Substitutions in a minibinder against a YgiT-type zinc finger domain protein

The starting design was a 66-residue minibinder that laid two helices against its target, a YgiT-type zinc finger domain protein from Paenibacillaceae. All structures and changes in binding described here were computed, and none was measured in the lab.

Target sequence: MKCIWCETEAAIEGVQDCYWVTPDGKNTVHIQDIPSVDCPNCYDKFVPEDTSQKIDDALYLNDISSLGTKFTYEQLLQAPRINMFKAKSE

Starting design: DIPMIEEMIETTKEMNMAVKRAQSKVRKRDASKKSEEMLIALNIIRQYLQELLYKLLKLLEIAENN

In silico complex, binder last:
């Protein structure tokens, strides 16, 4: 597959850890084992665009309060959706 | 126009390489808490550069299809 950085066609699937700023800009989380692309030519990694969007969506829509600030990509995606009808504290 | 968008893409790639060089220099210095915080901040900067690159590639696609 194509590396977005050096454009080589020899890039391969892998995983990486990333420090990710939440969509509101207020918090940084450490996400482990993110499905990523690894380039043997430039030794860089990148997260595919659709995977990045899934991360941002999950950070915005899912309830991650029980996960803390360090968790895996799979844990993030499997976290329950925020219950938009259960926001009341009464 | 397309050549300007391509220039922005190339500049973004060059910035990523500069951040990678900065990370390498920090790693060689020591394993202090300050150095670790710098590496985390530089990693975040590279994630933003990746997102910028995706947006520029989308902008290029739009320009090429018009």
């Amino acid at each position: 597959m194509k590396c977005i950085w050096c454009e080589t066609e020899a890039a391969i699937e892998g995983v990486q850890d990333c420090y990710w700023v939440t969509p509101d800009g207020k918090n940084t989380v450490h996400i482990q084992d993110i499905p990523s692309v690894d380039c043997p030519n430039c030794y860089d990694k990148f997260v595919p665009e659709d995977t990045s969007q899934k991360i941002d969506d999950a950070l915005y829509l899912n309830d991650i309060s029980s996960l803390g600030t360090k968790f895996t990509y799979e844990q993030l995606l499997q976290a329950p959706r925020i219950n938009m009808f259960k926001a009341k504290s009464e | 126009d397309i050549p300007m968008i391509e220039e922005m893409i190339e500049t973004t790639k060059e910035m990523n390489m500069a951040v990678k060089r900065a990370q390498s220099k920090v790693r060689k210095r020591d394993a202090s808490k300050k150095s670790e915080e710098m590496l985390i901040a530089l990693n975040i900067i590279r994630q933003y550069l990746q997102e910028l690159l995706y947006k520029l590639l989308k902008l290029l696609e739009i320009a090429e299809n018009n």

On the binder's first helix, Lys13 and Asn16 rested against target Trp5, and Lys13 formed a salt bridge with target Glu7. Binder Asn16 and Lys20, joined by Arg46 from the second helix, converged on target Asp44. Along that second helix, Ile40, Asn43, Ile44, Gln47 and Tyr48 followed the target strand from Cys18 to Val21. Farther on, binder Gln50, Leu53 and Tyr54 covered a patch formed by target Ile4, Trp5 and Phe46 through Glu49. Each mutant was made from, and compared with, the best design so far, which we will call the reference.

1. K20R+Q47V gave stronger predicted binding than the starting design and became the reference. On the first helix, Arg20 kept the lysine's salt bridge with target Asp44 and its hydrogen bond to the backbone of Cys42, while also reaching the backbone of target Tyr43. On the second, Val47 lay against target Cys18 and Trp20, where glutamine had met only Cys18. Binder Ile44 also picked up target Thr28. A compact hydrophobic side chain plausibly suited this nonpolar stretch of strand, but the substitutions came together and neither can take the credit alone.

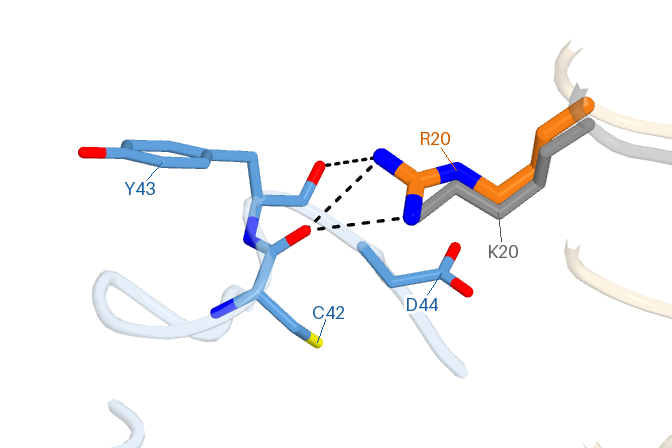
K20R beside target Cys42, Tyr43 and Asp44, with the old side chain in gray, the new one in orange and target residues in blue. The close-ups each come from a single predicted structure, whose polar contacts are dashed; some don't hold up in repeat predictions, and the text doesn't count them.

2. E51K raised predicted affinity and was carried forward. Glu51, on the second helix, had made a hydrogen bond to target Ser52, but its negative charge sat close to that of target Asp56. Lysine formed a salt bridge with the aspartate and also leaned on target Trp20. Turning a repulsion into an attraction, with some added packing, probably outweighed the lost hydrogen bond.

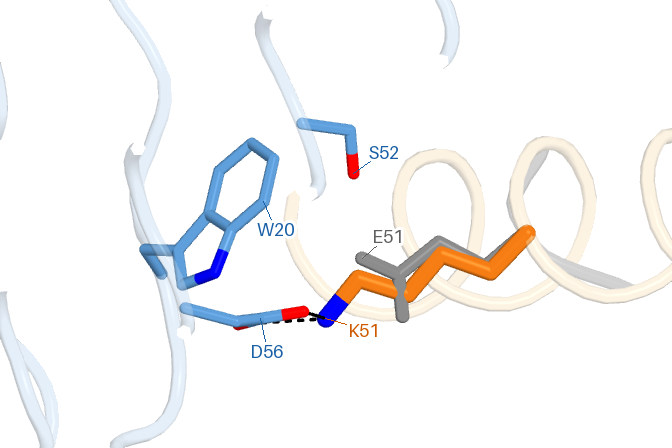
E51K with target Trp20, Ser52 and Asp56.

3. K25E+R46K was more likely to bind, by the model, and both substitutions entered the reference. Position 25, on the first helix, had no lasting contact with the target as either residue. Binder Lys46 paired with target Asp44 just as arginine had, and binder Arg20 gave up its hydrogen bond to the backbone of target Tyr43. These contacts did not explain the gain.

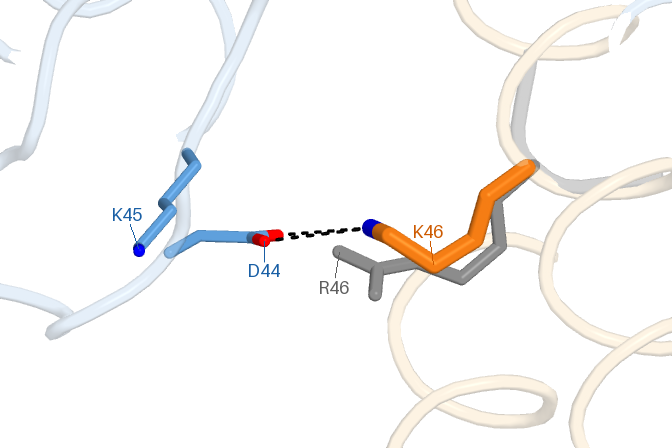
R46K with target Asp44 and Lys45.

4. With E36G+I40L, predicted binding was weaker, and the reference stood. Binder Glu36 had only grazed target Tyr19, and glycine lost even that, while Leu40 stayed against the ring as isoleucine had. Elsewhere, binder Thr12 gained contact with target Trp5, but binder Gln50 lost it, and the hydrogen bond from binder Asn16 to target Asp44 disappeared. Glycine may have loosened the second helix, although the different shape of leucine could also have contributed.

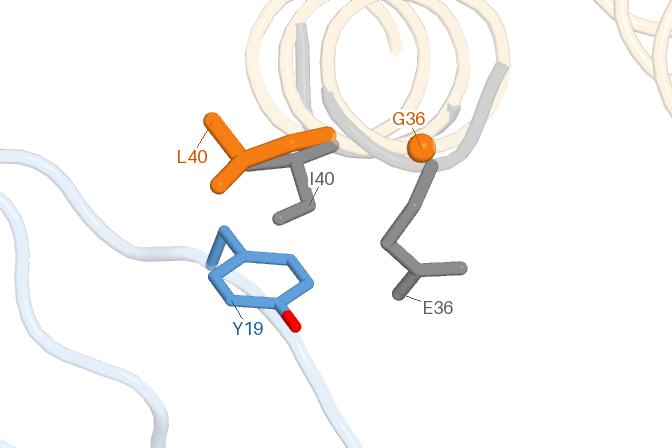
E36G+I40L with target Tyr19.

5. K51R made predicted affinity much lower, so lysine stayed. Arginine preserved the salt bridge to target Asp56 but no longer lay against target Trp20. Positive charge was evidently only part of what this position needed. The flexible hydrocarbon chain of lysine may have fitted beside the indole ring in a way that arginine, with its broad, flat tip, could not.

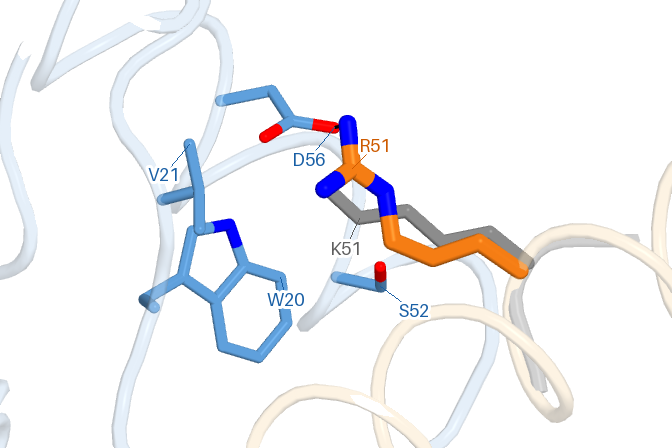
K51R among target Trp20, Val21, Ser52 and Asp56.

6. N16D+L53F was far less likely to bind, by the model, and was set aside. Binder Asp16 still touched target Trp5, but it put a negative charge beside target Asp44, where asparagine had offered a hydrogen bond. Binder Phe53 met target Ile4 and Trp5, as leucine had. The binder shifted, losing the salt bridge from Arg20 to target Asp44 and the packing of Gln50 against target Val47. Charge repulsion, the bulkier ring or both could have displaced it.

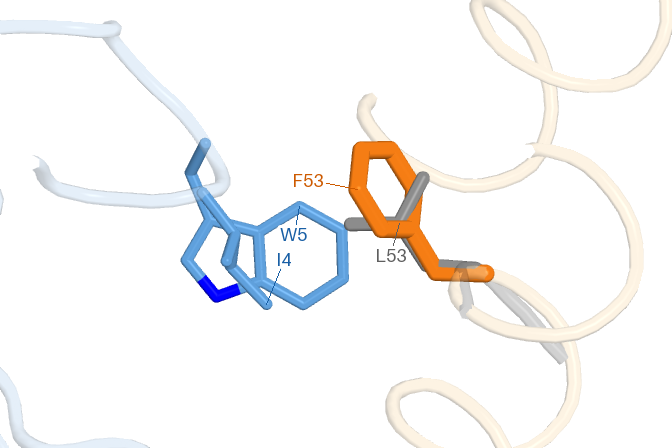
L53F with target Ile4 and Trp5.

7. For N43L, predicted binding was much weaker than for the reference. Asn43, on the second helix, had rested against target Tyr19 and formed a hydrogen bond to its backbone. Leucine, similar in size but unable to make that bond, found no stable contact with the target, and the binder moved. This suggested that the amide helped hold the helix in register along the target strand.

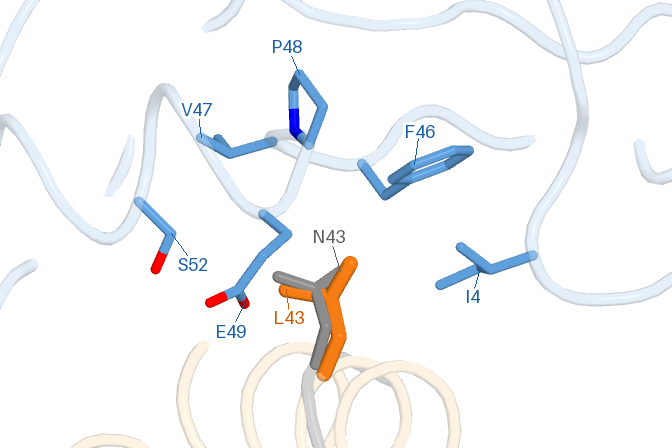
N43L, with the old binder laid onto the new pose, and target Ile4, Phe46, Val47, Pro48, Glu49 and Ser52.

8. N43V+L49M lowered predicted affinity and was not kept. Binder Val43 made nonpolar contact with target Cys18 and Tyr19, but the backbone hydrogen bond was again missing. Binder Met49, like the leucine before it, only brushed target Trp5. Although binder Thr12 gained contact with that tryptophan, Gln50 stopped packing against target Trp5 and Val47, and binder Asn16 lost its bond to target Asp44. Packing at position 43 seemed a poor exchange for the hydrogen bond, though the methionine's share was unknown.

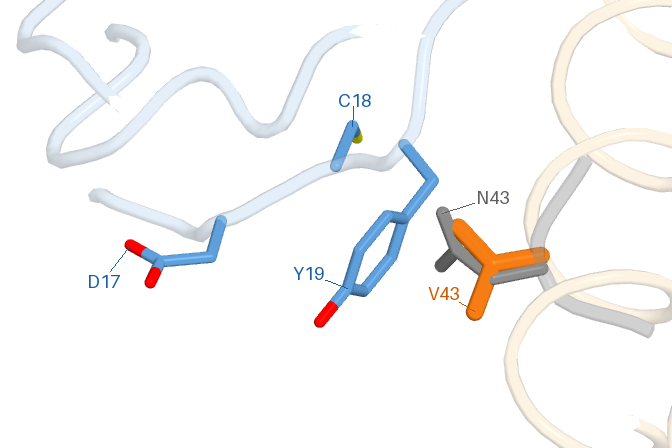
N43V beside target Asp17, Cys18 and Tyr19.

9. R20N+V47A sharply weakened predicted binding, leaving the reference in place. Binder Arg20 had engaged target Cys42 and Asp44, and binder Val47 had covered target Cys18 and Trp20. With both side chains shortened, the binder adopted a different pose, in which Asn20 just reached target Asp56 and Ala47 sat against target Trp5. Trimming a contact on each helix at once may have left too little to specify the original arrangement.

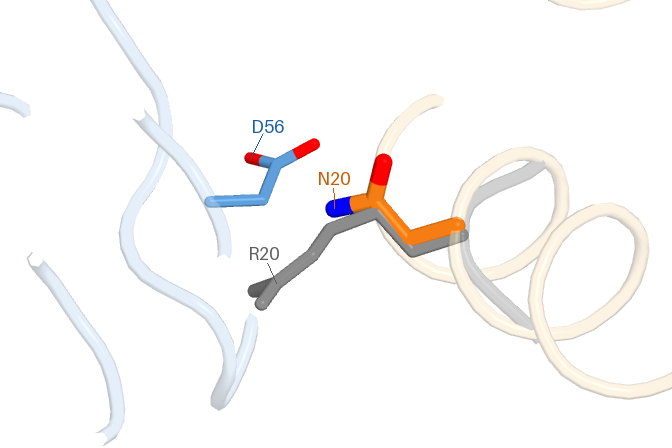
R20N and target Asp56, with the old binder laid onto the new pose.

10. R20V+V47L had much lower predicted affinity and was dropped. Binder Val20 still touched target Asp44, but could supply neither the salt bridge nor the hydrogen bond to the backbone of target Cys42. Binder Leu47 kept valine's partners, target Cys18 and Trp20, yet its neighbors Ile44 and Tyr48 came away from target Thr28 and Val21, respectively. Binder Asn16 also lost its bond to target Asp44. The missing polar contacts were a likely cost, and the longer leucine may have nudged the helix off the strand.

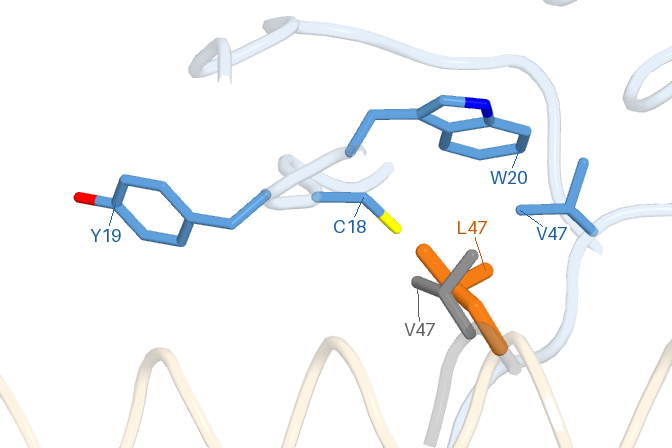
V47L with target Cys18, Tyr19, Trp20 and Val47.

11. By the model, I44P+L49F was much less likely to bind, and the reference was unchanged. Binder Pro44 contacted target Tyr19 and Val21, where isoleucine had contacted Tyr19 and Thr28, and binder Tyr48 lost its hold on target Val21. Binder Phe49 remained at the fringe of target Trp5. Proline lacks the backbone amide hydrogen that a helix relies on, so distortion of the second helix was a reasonable suspect, although proline was not tested alone.

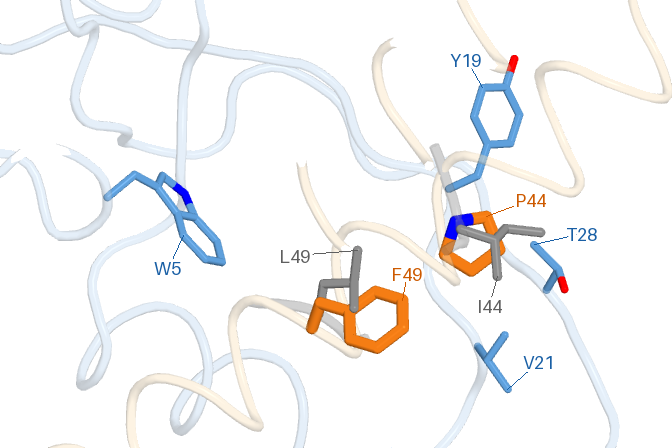
I44P+L49F with target Trp5, Tyr19, Val21 and Thr28.

12. V47Q+Q50A gave weaker predicted binding and was not carried forward. Binder Gln47, the starting residue restored, retained contact with target Cys18 and Trp20. The larger change in contacts came at position 50, where glutamine had fitted against target Trp5, Phe46 and Val47 and bonded to the backbone of that valine. Alanine merely skimmed target Ile4 and Trp5, and binder Tyr54 lost its own bond to the same valine. An underfilled patch probably contributed, alongside any cost of reversing Q47V.

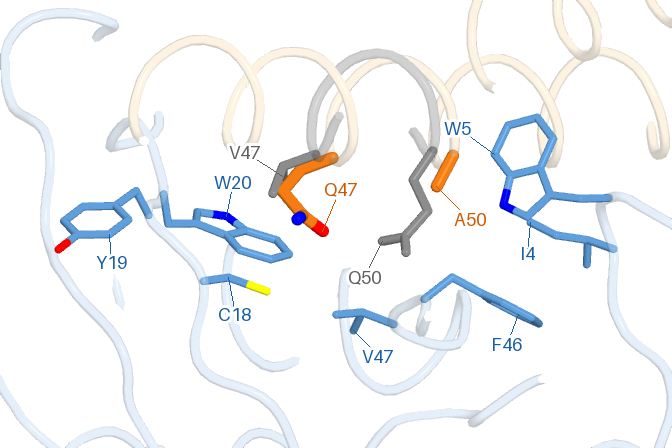
V47Q+Q50A with target Ile4, Trp5, Cys18, Tyr19, Trp20, Phe46 and Val47.

13. Predicted affinity fell steeply with R20K+V47M, so neither substitution was kept. Binder Lys20 made the same kinds of contact with target Cys42 and Asp44 as arginine had. Binder Met47 stayed on target Trp20 but exchanged Cys18 for Val21, and the binder slid from its position. The long methionine may have fitted poorly where valine had sat, though a cost from the lysine could not be excluded.

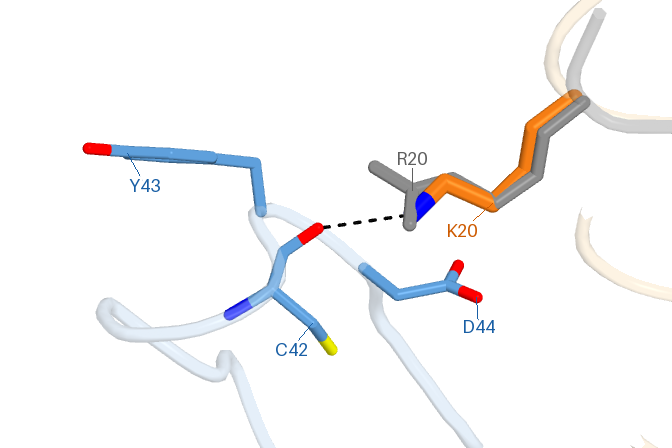
R20K beside target Cys42, Tyr43 and Asp44.

14. V47N+Y54F was less likely to bind than the reference, by the model. Binder Asn47 remained against target Cys18 and Trp20 and added a hydrogen bond to the backbone of Tyr19. Binder Phe54 kept the ring's contacts with target Ile4, Pro48 and Glu49 and gained Phe46, but without a hydroxyl it lost the bonds to the backbone of target Val47 and Glu49. The pose also shifted. Losing those bonds, or placing a polar amide on a nonpolar surface, may have outweighed the new contacts.

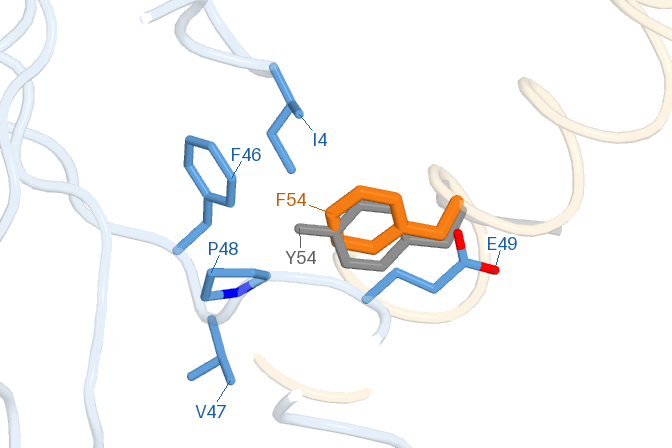
Y54F with target Ile4, Phe46, Val47, Pro48 and Glu49.

15. N43E weakened predicted binding, and asparagine was retained. Glutamate made only glancing contact with target Tyr19, losing both the packing and the backbone hydrogen bond. A charged carboxylate cannot donate a hydrogen bond as an amide can, and it is costly to remove from water, so it was probably a poor partner for this strand.

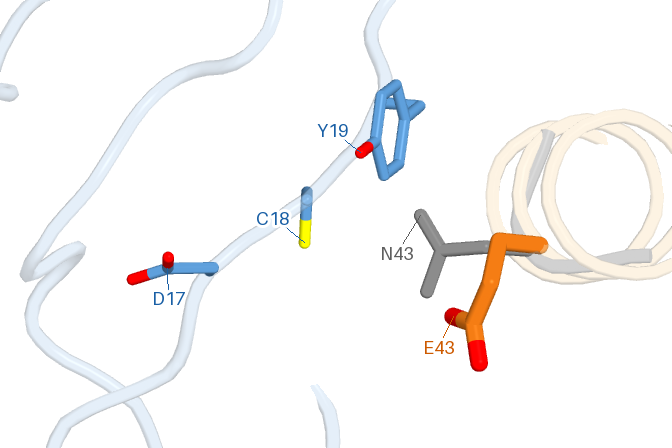
N43E beside target Asp17, Cys18 and Tyr19.

16. N43D had lower predicted affinity and was set aside. Aspartate has nearly the shape of asparagine, yet it too lost the hydrogen bond and scarcely met target Tyr19. Together with leucine, valine and glutamate, it pointed to a need for the amide itself at binder position 43.

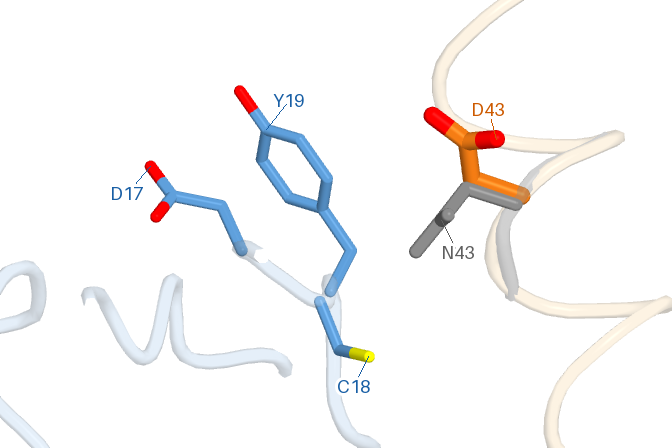
N43D beside target Asp17, Cys18 and Tyr19.

17. With K46R+A63V, predicted binding was weaker, and the reference held. Binder Arg46 formed the salt bridge to target Asp44 as lysine had, while position 63, near the end of the second helix, made no persistent contact before or after. The result agreed with mutant 3 in hinting at a preference for Lys46, but both mutants carried a second substitution, and the contacts offered no reason.

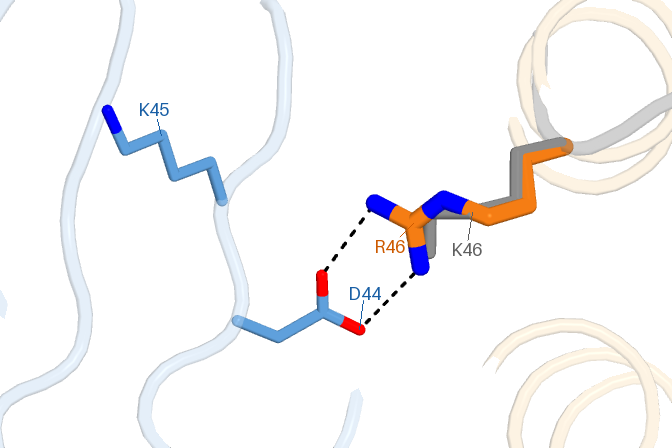
K46R with target Asp44 and Lys45.

18. I40Y was less likely to bind, by the model, and was not adopted. Tyrosine kept isoleucine's contact with target Tyr19 and extended to Thr28. On the binder's other helix, Thr12 and Arg20 gained packing against target Trp5 and Cys42, respectively, but Arg20 lost its salt bridge to target Asp44. Accommodating the larger ring may have cost more across the interface than it added locally.

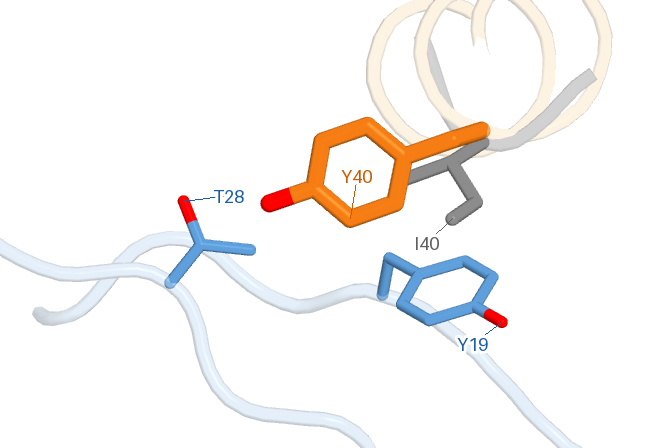
I40Y with target Tyr19 and Thr28.

The best design overall was mutant 3, which carried K20R+K25E+R46K+Q47V+E51K relative to the start. Its predicted binding was much stronger than that of the starting design, and its interface was modelled with confidence.

Final design: DIPMIEEMIETTKEMNMAVRRAQSEVRKRDASKKSEEMLIALNIIKVYLQKLLYKLLKLLEIAENN

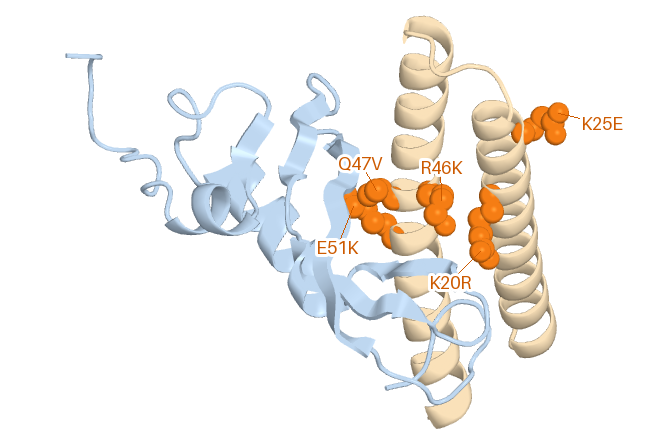
The whole final complex, with the target in pale blue, the binder in pale orange and the side chains that differ from the start as orange spheres.

So what did this target want from a binder? Around its acidic residues, the predictions favored positive charges and hydrogen bond donors: binder Asn16, Arg20 and Lys46 around target Asp44, and Lys51 beside target Asp56, where lysine also packed against Trp20 and arginine did not. Along the target strand, they favored Asn43 bonded to the backbone of target Tyr19, flanked by the branched hydrophobic side chains of binder Ile40, Ile44 and Val47. Over the patch around target Ile4, Trp5 and Val47, they favored binder Leu53 together with Gln50 and Tyr54, the latter pair both packing and bonding to the target backbone. Binder Lys13 and Tyr48 also belonged to the interface but were never varied.

The predictions disfavored acidic residues beside the target's aspartates, every tested replacement for Asn43 and a large ring at position 40. Mutants with glycine or proline in the second helix, a short neutral residue at position 20 or a longer side chain at position 47 also fared worse. Those last lessons came from paired substitutions, so the firmest predicted preferences were the ones tested singly, at binder positions 40, 43 and 51.